Side-chain replacements in a nanobody against a pyridoxamine 5'-phosphate oxidase putative domain-containing protein

The target, a pyridoxamine 5'-phosphate oxidase putative domain-containing protein from Actinomycetota: MGIAPLSIPVEPHDIGQQLHDRPFSYLITVCDGRSHVVALVPEVDGAVLRFVSTGKTSRRDVEANPFVTVVWPPSETSEYSLIADGRATVNGEGLSIVVGRAVLHRPA

The starting nanobody, numbered sequentially along its chain: QVQLQESGGGLVQAGGSLRLSCAASGNISSNYDVGWYRQAPGKEREFVAGIWYGVTIYADSVKGRFTISRDNAKNTVYLQMNSLKPEDTAVYYCAAFPRFSPIGYWGQGTQVTVSS

Structure prediction before any mutation:
């Protein structure tokens, strides 16, 4: 058998198909070169991720730098993490994110 | 440089409709994401609707009532606002963002007042 690919592109609108057995995500926001990471579960609709509620730091980071990354760790059925990069805005007490790029990525 | 000018605001009764327009002086059809934001007196500016990566998104408070669209030929962004409520009263701002830049261009705003 051949070697499984290190990275596999995922169309942003198809992210939901990859989330079976992935119970949570890490939301990564950045401000002034400093990363902030929280474990949260977004609602997913096509390429749109909705975190109904987040902490204040995530919202402040997004106001300063709207580019975010969301990572779903490996599951029991897949060694791949799902990594989504997108543009976010504050929406109520949380965030809305449109994913611009997504990949499945496994340890080398 | 991009300059944005909103129009179409005004006074409307609750339950009514308005259509806002945002004319851009520069070409925003390539590599710009666009959106509408609003700011009520004494409150922070809040997101209303956007078209990012060709995908529309809406604030929960307006979903189902407001529709964002753009006409690239006219270099114009629209916000159709239906079933207006007094809490929709605000100054509405158009914004355009180069796709990989956190710095965007903002209009001067247009007042929308919804009376009960």
């Amino acid at each position: 058998m051949g070697i499984a690919p290190l990275s596999i592109p995922v169309e942003p609108h198809d992210i939901g198909q990859q989330l079976h057995d992935r119970p949570f995500s890490y939301l990564i926001t950045v401000c002034d070169g400093r990363s902030h990471v929280v474990a949260l579960v977004p609602e997913v609709d096509g390429a749109v991720l909705r975190f109904v509620s987040t902490g204040k730091t995530s919202r402040r980071d997004v106001e300063a730098n709207p580019f975010v990354t969301v990572v779903w760790p490996p599951s029991e059925t897949s060694e791949y993490s799902l990594i989504a990069d997108g543009r976010a805005t504050v929406n109520g007490e949380g965030l809305s994110i449109v994913v611009g790029r997504a990949v499945l990525h496994r340890p080398a | 440089q991009v300059q944005l000018q909103e129009s179409g605001g005004g006074l409307v009764q609750a339950g009514g409709s308005l259509r806002l327009s945002c004319a851009a002086s520069g070409n925003i059809s390539s590599n710009y994401d666009v959106g509408w934001y609003r700011q009520a007196p004494g409150k922070e500016r809040e997101f209303v609707a956007g078209i990012w990566y060709g995908v529309t998104i809406y604030a929960d408070s307006v979903k189902g009532r407001f529709t964002i669209s753009r006409d690239n030929a006219k270099n114009t962004v629209y916000l159709q606002m239906n079933s207006l409520k007094p809490e929709d009263t605000a100054v509405y701002y158009c914004a355009a963002f180069p796709r990989f830049s956190p710095i965007g261009y903002w209009g001067q705003g247009t007042q929308v007042t919804v009376s009960s």

Binding was never measured; all structures and outcomes here are computed predictions.

In the first trial, the R99L variant looked like neither a better nor a worse binder than the starting design in the prediction. Arg99, in the binder's CDR3, only grazed the target's Phe67, and leucine made no lasting contact. The arginine probably contributed little, and the starting design remained the best so far.

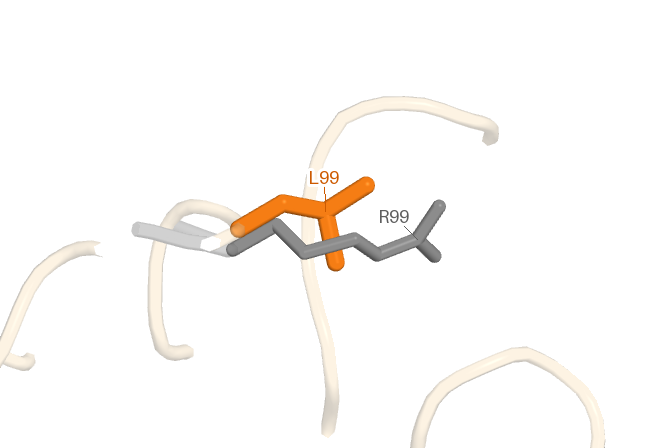
R99L, with no target residue near enough to draw; close-ups show the old side chain in gray, the new one in orange and target residues in blue. Each close-up shows one of several predicted models, with close polar atoms joined by dashes; the text counts only contacts that most of the models share.

The Y53L form was predicted to grip the target less tightly than the best design so far. In CDR2, Tyr53 lay against the target's Arg87, Val98, Val99 and Gly100, whereas leucine reached only Val98. A broad ring seemed to cover this surface better than a smaller, branched side chain.

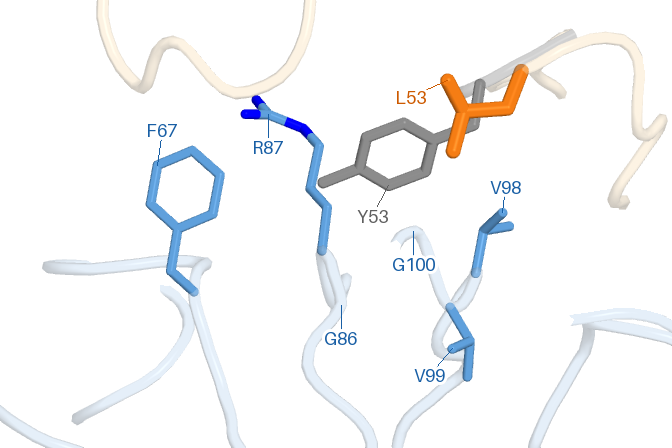
Y53L with target residues including Arg87, Val98, Val99 and Gly100.

When W52Y was introduced, the computed verdict was improved binding. Trp52 in CDR2 rested on the target's strand residues Arg87, Ala88, Thr89 and Val98, and tyrosine kept all but Ala88. The contacts alone did not explain the gain, though the narrower ring may have fitted more comfortably. This variant became the best design so far.

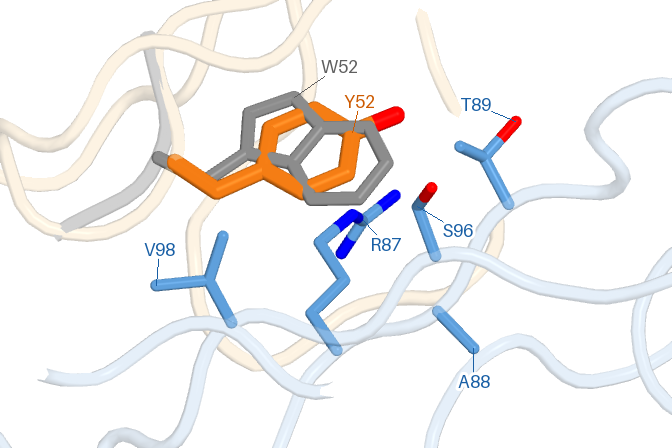
W52Y with the target's Arg87, Ala88, Thr89, Ser96 and Val98.

Following V55I, the target was expected to be bound less well than by the best design so far. Both valine and isoleucine at this CDR2 position leaned on the target's Val98. The extra carbon brought no new partner and may have crowded the site.

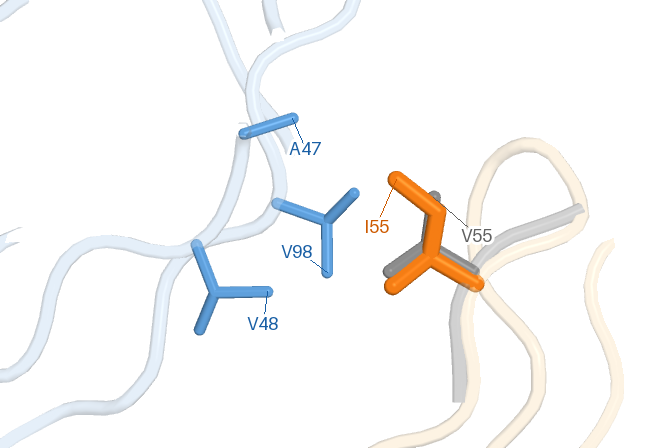
V55I with the target's Ala47, Val48 and Val98.

A59Y was modelled as an affinity-reducing replacement. Ala59 in CDR2 only brushed the target's Asn91, while tyrosine packed against it, so more contact did not mean a better design. The bulky ring may have strained the neighboring Tyr58 and Asp60 of the binder, which both made backbone hydrogen bonds with Asn91.

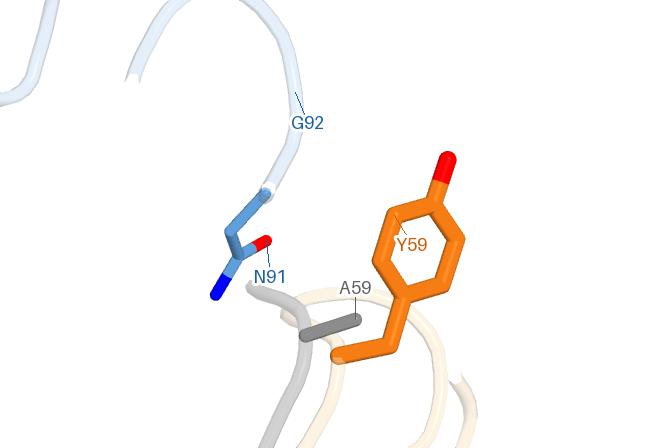
A59Y with the target's Asn91 and Gly92.

With V55L, predicted affinity worsened sharply. Leucine kept the contact that Val55 made with the target's Val98 and also reached His13. Together with the isoleucine result, this suggested that the position suited a compact side chain, even when a longer one touched more of the target.

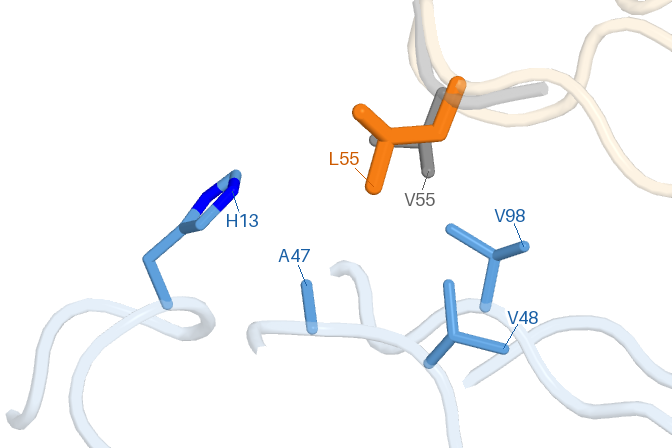
V55L with the target's His13, Ala47, Val48 and Val98.

The V55D variant looked like a far worse binder than the best design so far, and the prediction gave no reliable arrangement of the complex. Aspartate is close to valine in size, but a charge is costly to shield from water beside a nonpolar residue such as the target's Val98. Position 55 apparently needed to be hydrophobic as well as small.

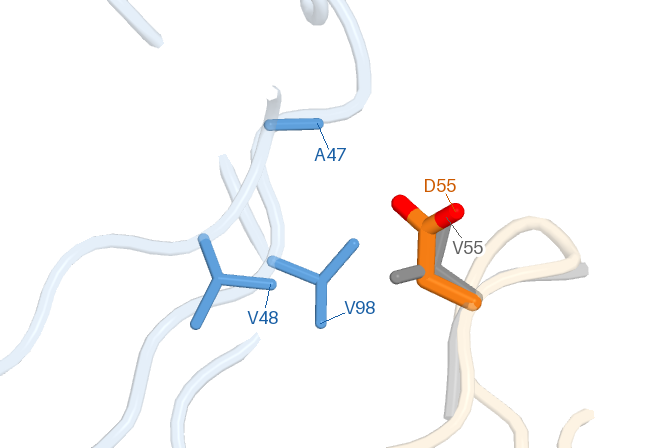
V55D laid onto the earlier design's pose, with the target's Ala47, Val48 and Val98.

The Y52H form was predicted to hold the target much less tightly. Tyr52 had packed against the target's Arg87, Thr89 and Val98; with histidine, the binder could not be placed with confidence. Its smaller, more polar ring was probably a poor substitute on this surface.

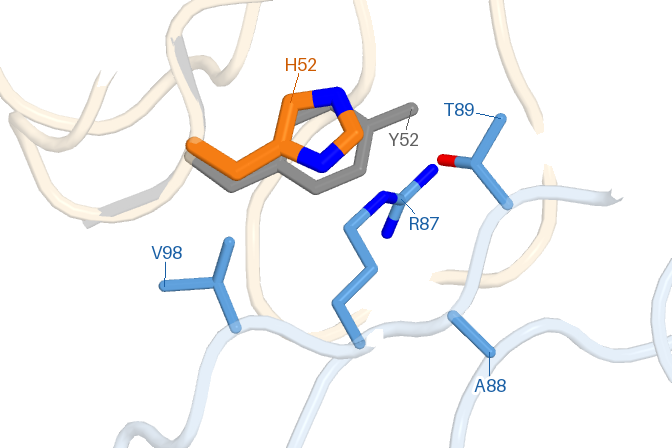
Y52H with the target's Arg87, Ala88, Thr89 and Val98.

Introducing D33Y greatly impaired computed binding. Asp33 in CDR1 sat against the target's Arg87, and the tyrosine variant had no dependable pose. The replacement removed a negative charge beside a positive one and added considerable bulk, either of which could have been responsible.

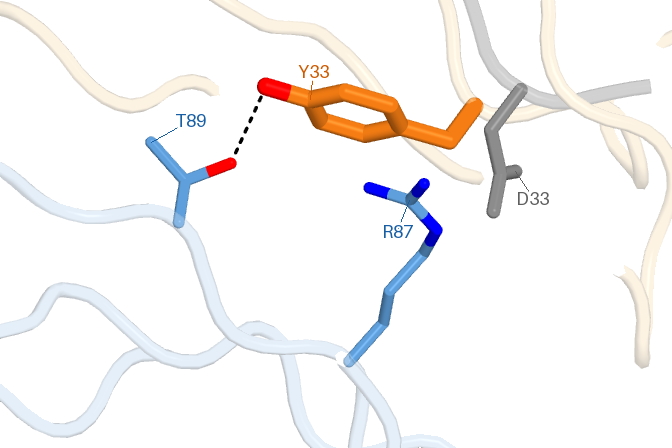
D33Y with the target's Arg87 and Thr89.

Following F100T, the target was expected to be bound better than by the best design so far. Phenylalanine and threonine at this CDR3 position both made only glancing contact with the target's Phe67, so the contacts offered no explanation. A small polar residue may simply have suited the loop better than a little-used hydrophobic ring. F100T was carried forward alongside W52Y.

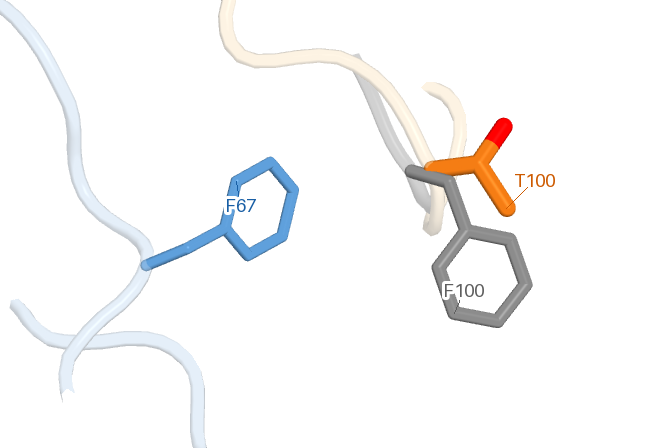
F100T with the target's Phe67.

Y52W, which restored the original residue, was modelled as lowering affinity. Tryptophan regained the target's Ala88 while keeping Arg87, Thr89 and Val98, but the binder's Asp33 lost its packing on Arg87 and its Tyr53 lost touch with Gly86. The larger ring may have gained its own contact at its neighbors' expense.

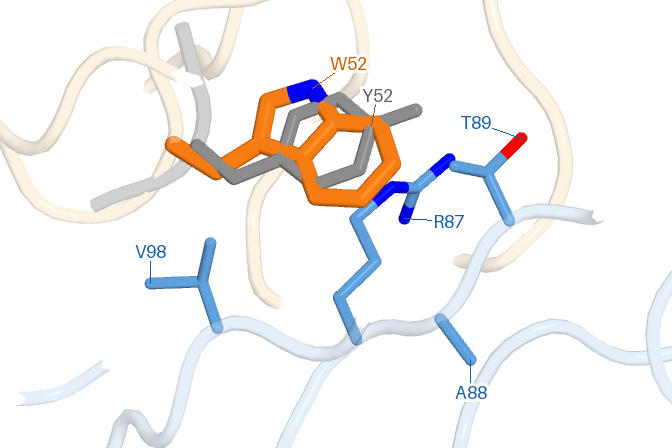
Y52W with the target's Arg87, Ala88, Thr89 and Val98.

For I57E, predicted affinity fell. Ile57 in CDR2 packed on the target's Val48 and Val98, but glutamate kept only Val98, and the binder shifted. Its Arg45 and Phe47 gained backbone hydrogen bonds with the target's helical Ala64 and Glu63, respectively, and its Phe97 met Pro66. Meanwhile, the binder's Asp33 left Arg87, Tyr52 left Val98, and Tyr58 lost its hydrogen bond to Asn91. A flexible, charged side chain seemed a poor anchor against the target's valines.

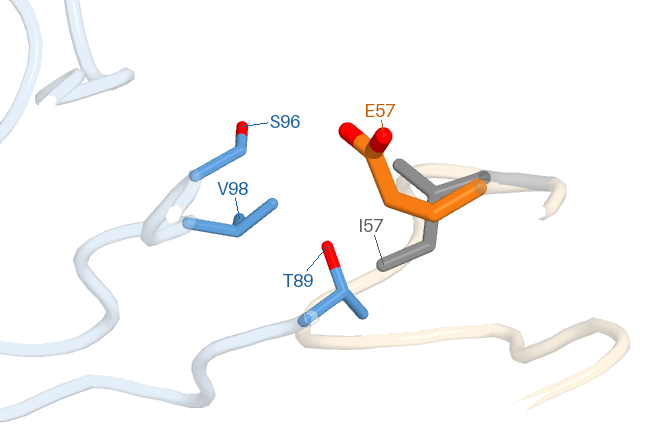
I57E with the target's Thr89, Ser96 and Val98, the old binder laid onto the new pose.

The N31T variant looked about as good a binder as the best design so far in the prediction. Neither asparagine nor threonine at this CDR1 position made persistent contact with the target, which probably explained the indifference. The replacement was not kept.

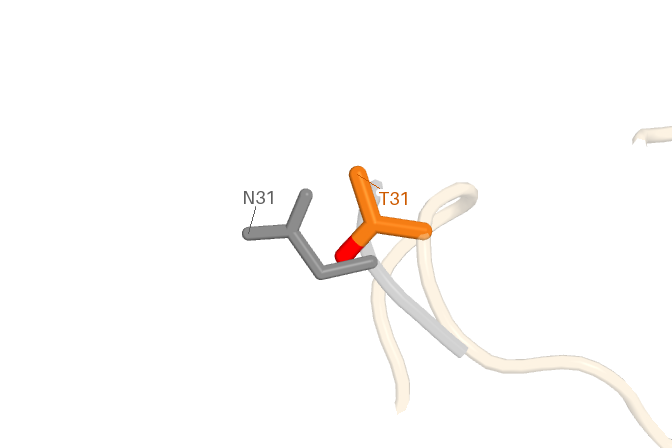
N31T, with no target residue close enough to be drawn.

The Y52N form was predicted to have a far weaker grip on the target. No trustworthy pose emerged to replace the one in which Tyr52 met the target's Arg87, Thr89 and Val98. A short polar amide presumably could not supply the flat packing surface of a large ring.

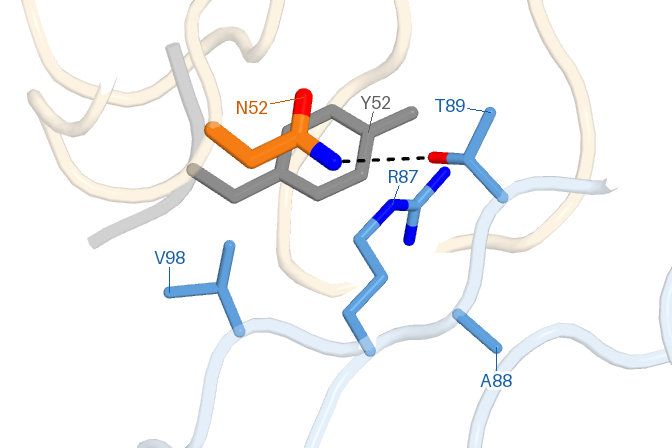
Y52N with the target's Arg87, Ala88, Thr89 and Val98.

When I57M was introduced, computed binding was impaired. Methionine, like glutamate, kept the target's Val98 but lost Val48, and the pose moved. The binder's Glu44 gained packing and a salt bridge with the target's Arg60, and its Arg45 bonded to the backbone of Ala64. Lost were the binder's Asp33 contact with Arg87, its Tyr58 hydrogen bond to Asn91 and its Asp60 salt bridge with Arg50. Since methionine is nonpolar too, isoleucine's branched shape probably mattered.

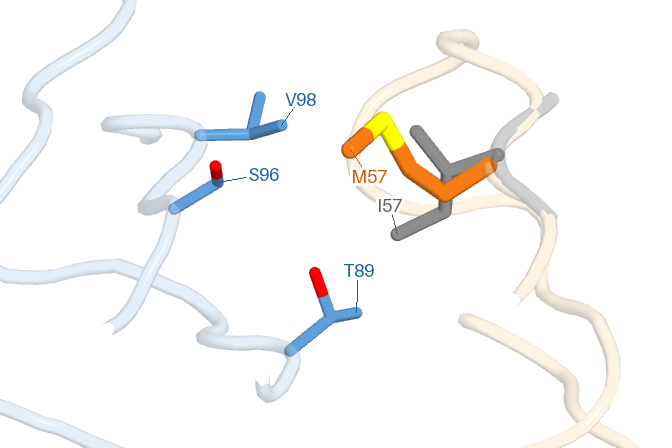
I57M with the target's Thr89, Ser96 and Val98, the old binder laid onto the new pose.

Following Y52G, the target was expected to be bound far less well, and the position of the binder was uncertain. Glycine left no side chain to meet the target's Arg87, Thr89 and Val98, and it may also have loosened CDR2.

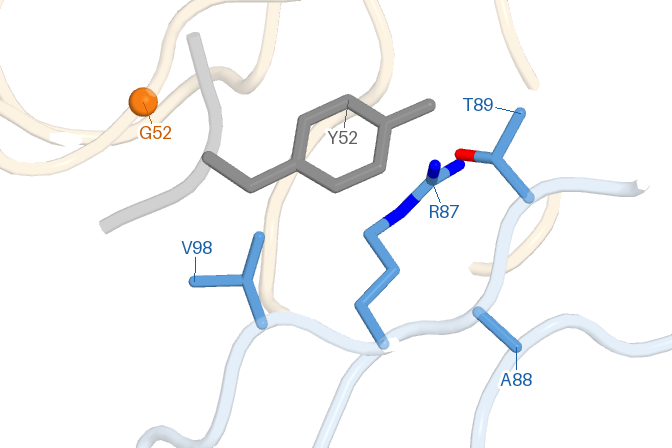
Y52G with the target's Arg87, Ala88, Thr89 and Val98.

Y53Q was modelled as strongly reducing affinity. In the best design so far, Tyr53 covered the target's Gly86, Val98, Val99 and Gly100; glutamine yielded no credible pose. Glycines leave the backbone exposed for a flat ring to lie on, which may be why neither leucine nor this flexible polar residue could stand in.

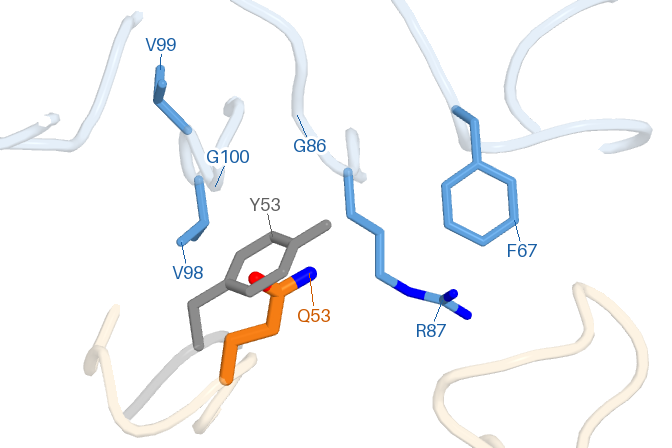
Y53Q with target residues including Gly86, Val98, Val99 and Gly100.

With Y52L, predicted affinity dropped steeply. Leucine still touched the target's Arg87 and Val98 but missed Thr89, and the binder's Asp33 no longer packed on Arg87. Hydrophobicity alone was apparently insufficient, since only the large aromatic residues had served well here.

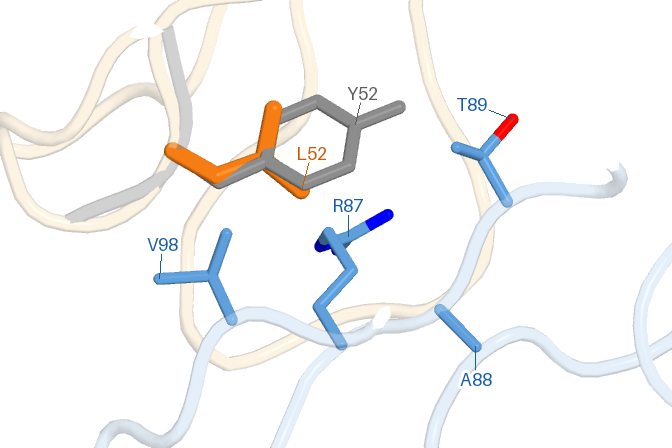
Y52L with the target's Arg87, Ala88, Thr89 and Val98.

The best design overall carried W52Y and F100T. It was predicted to bind better than the starting nanobody, with moderate confidence in its modelled interface.

Its sequence: QVQLQESGGGLVQAGGSLRLSCAASGNISSNYDVGWYRQAPGKEREFVAGIYYGVTIYADSVKGRFTISRDNAKNTVYLQMNSLKPEDTAVYYCAAFPRTSPIGYWGQGTQVTVSS

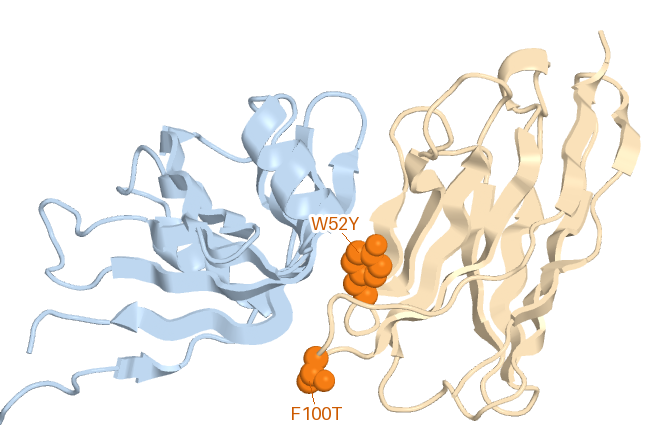
The whole final complex, with the target in pale blue, the binder in pale orange and the side chains that differ from the start as orange spheres.

The predictions favored a binder whose CDR2 fitted closely over the target's strands around Arg87, Thr89 and Val98. They preferred tyrosine at binder position 52, with tryptophan second, along with tyrosine at 53, compact hydrophobic valine at 55 and branched isoleucine at 57. They also favored keeping the binder's Asp33, which formed a salt bridge with the target's Arg87 in the final model. Further support, untested by replacement, came from the binder's Phe47 on Thr89, Tyr58 and Asp60 at Asn91, Asp60 with Arg50, Phe97, Pro98 and Ser101 at Arg87, and Pro102 on Pro66 and Phe67.

Away from this core, threonine was preferred to phenylalanine at binder position 100, while positions 31 and 99 tolerated the replacements tried. The predictions argued against smaller side chains at 52 and 53, longer or charged ones at 55, flexible unbranched ones at 57, and a bulky ring at 33 or 59.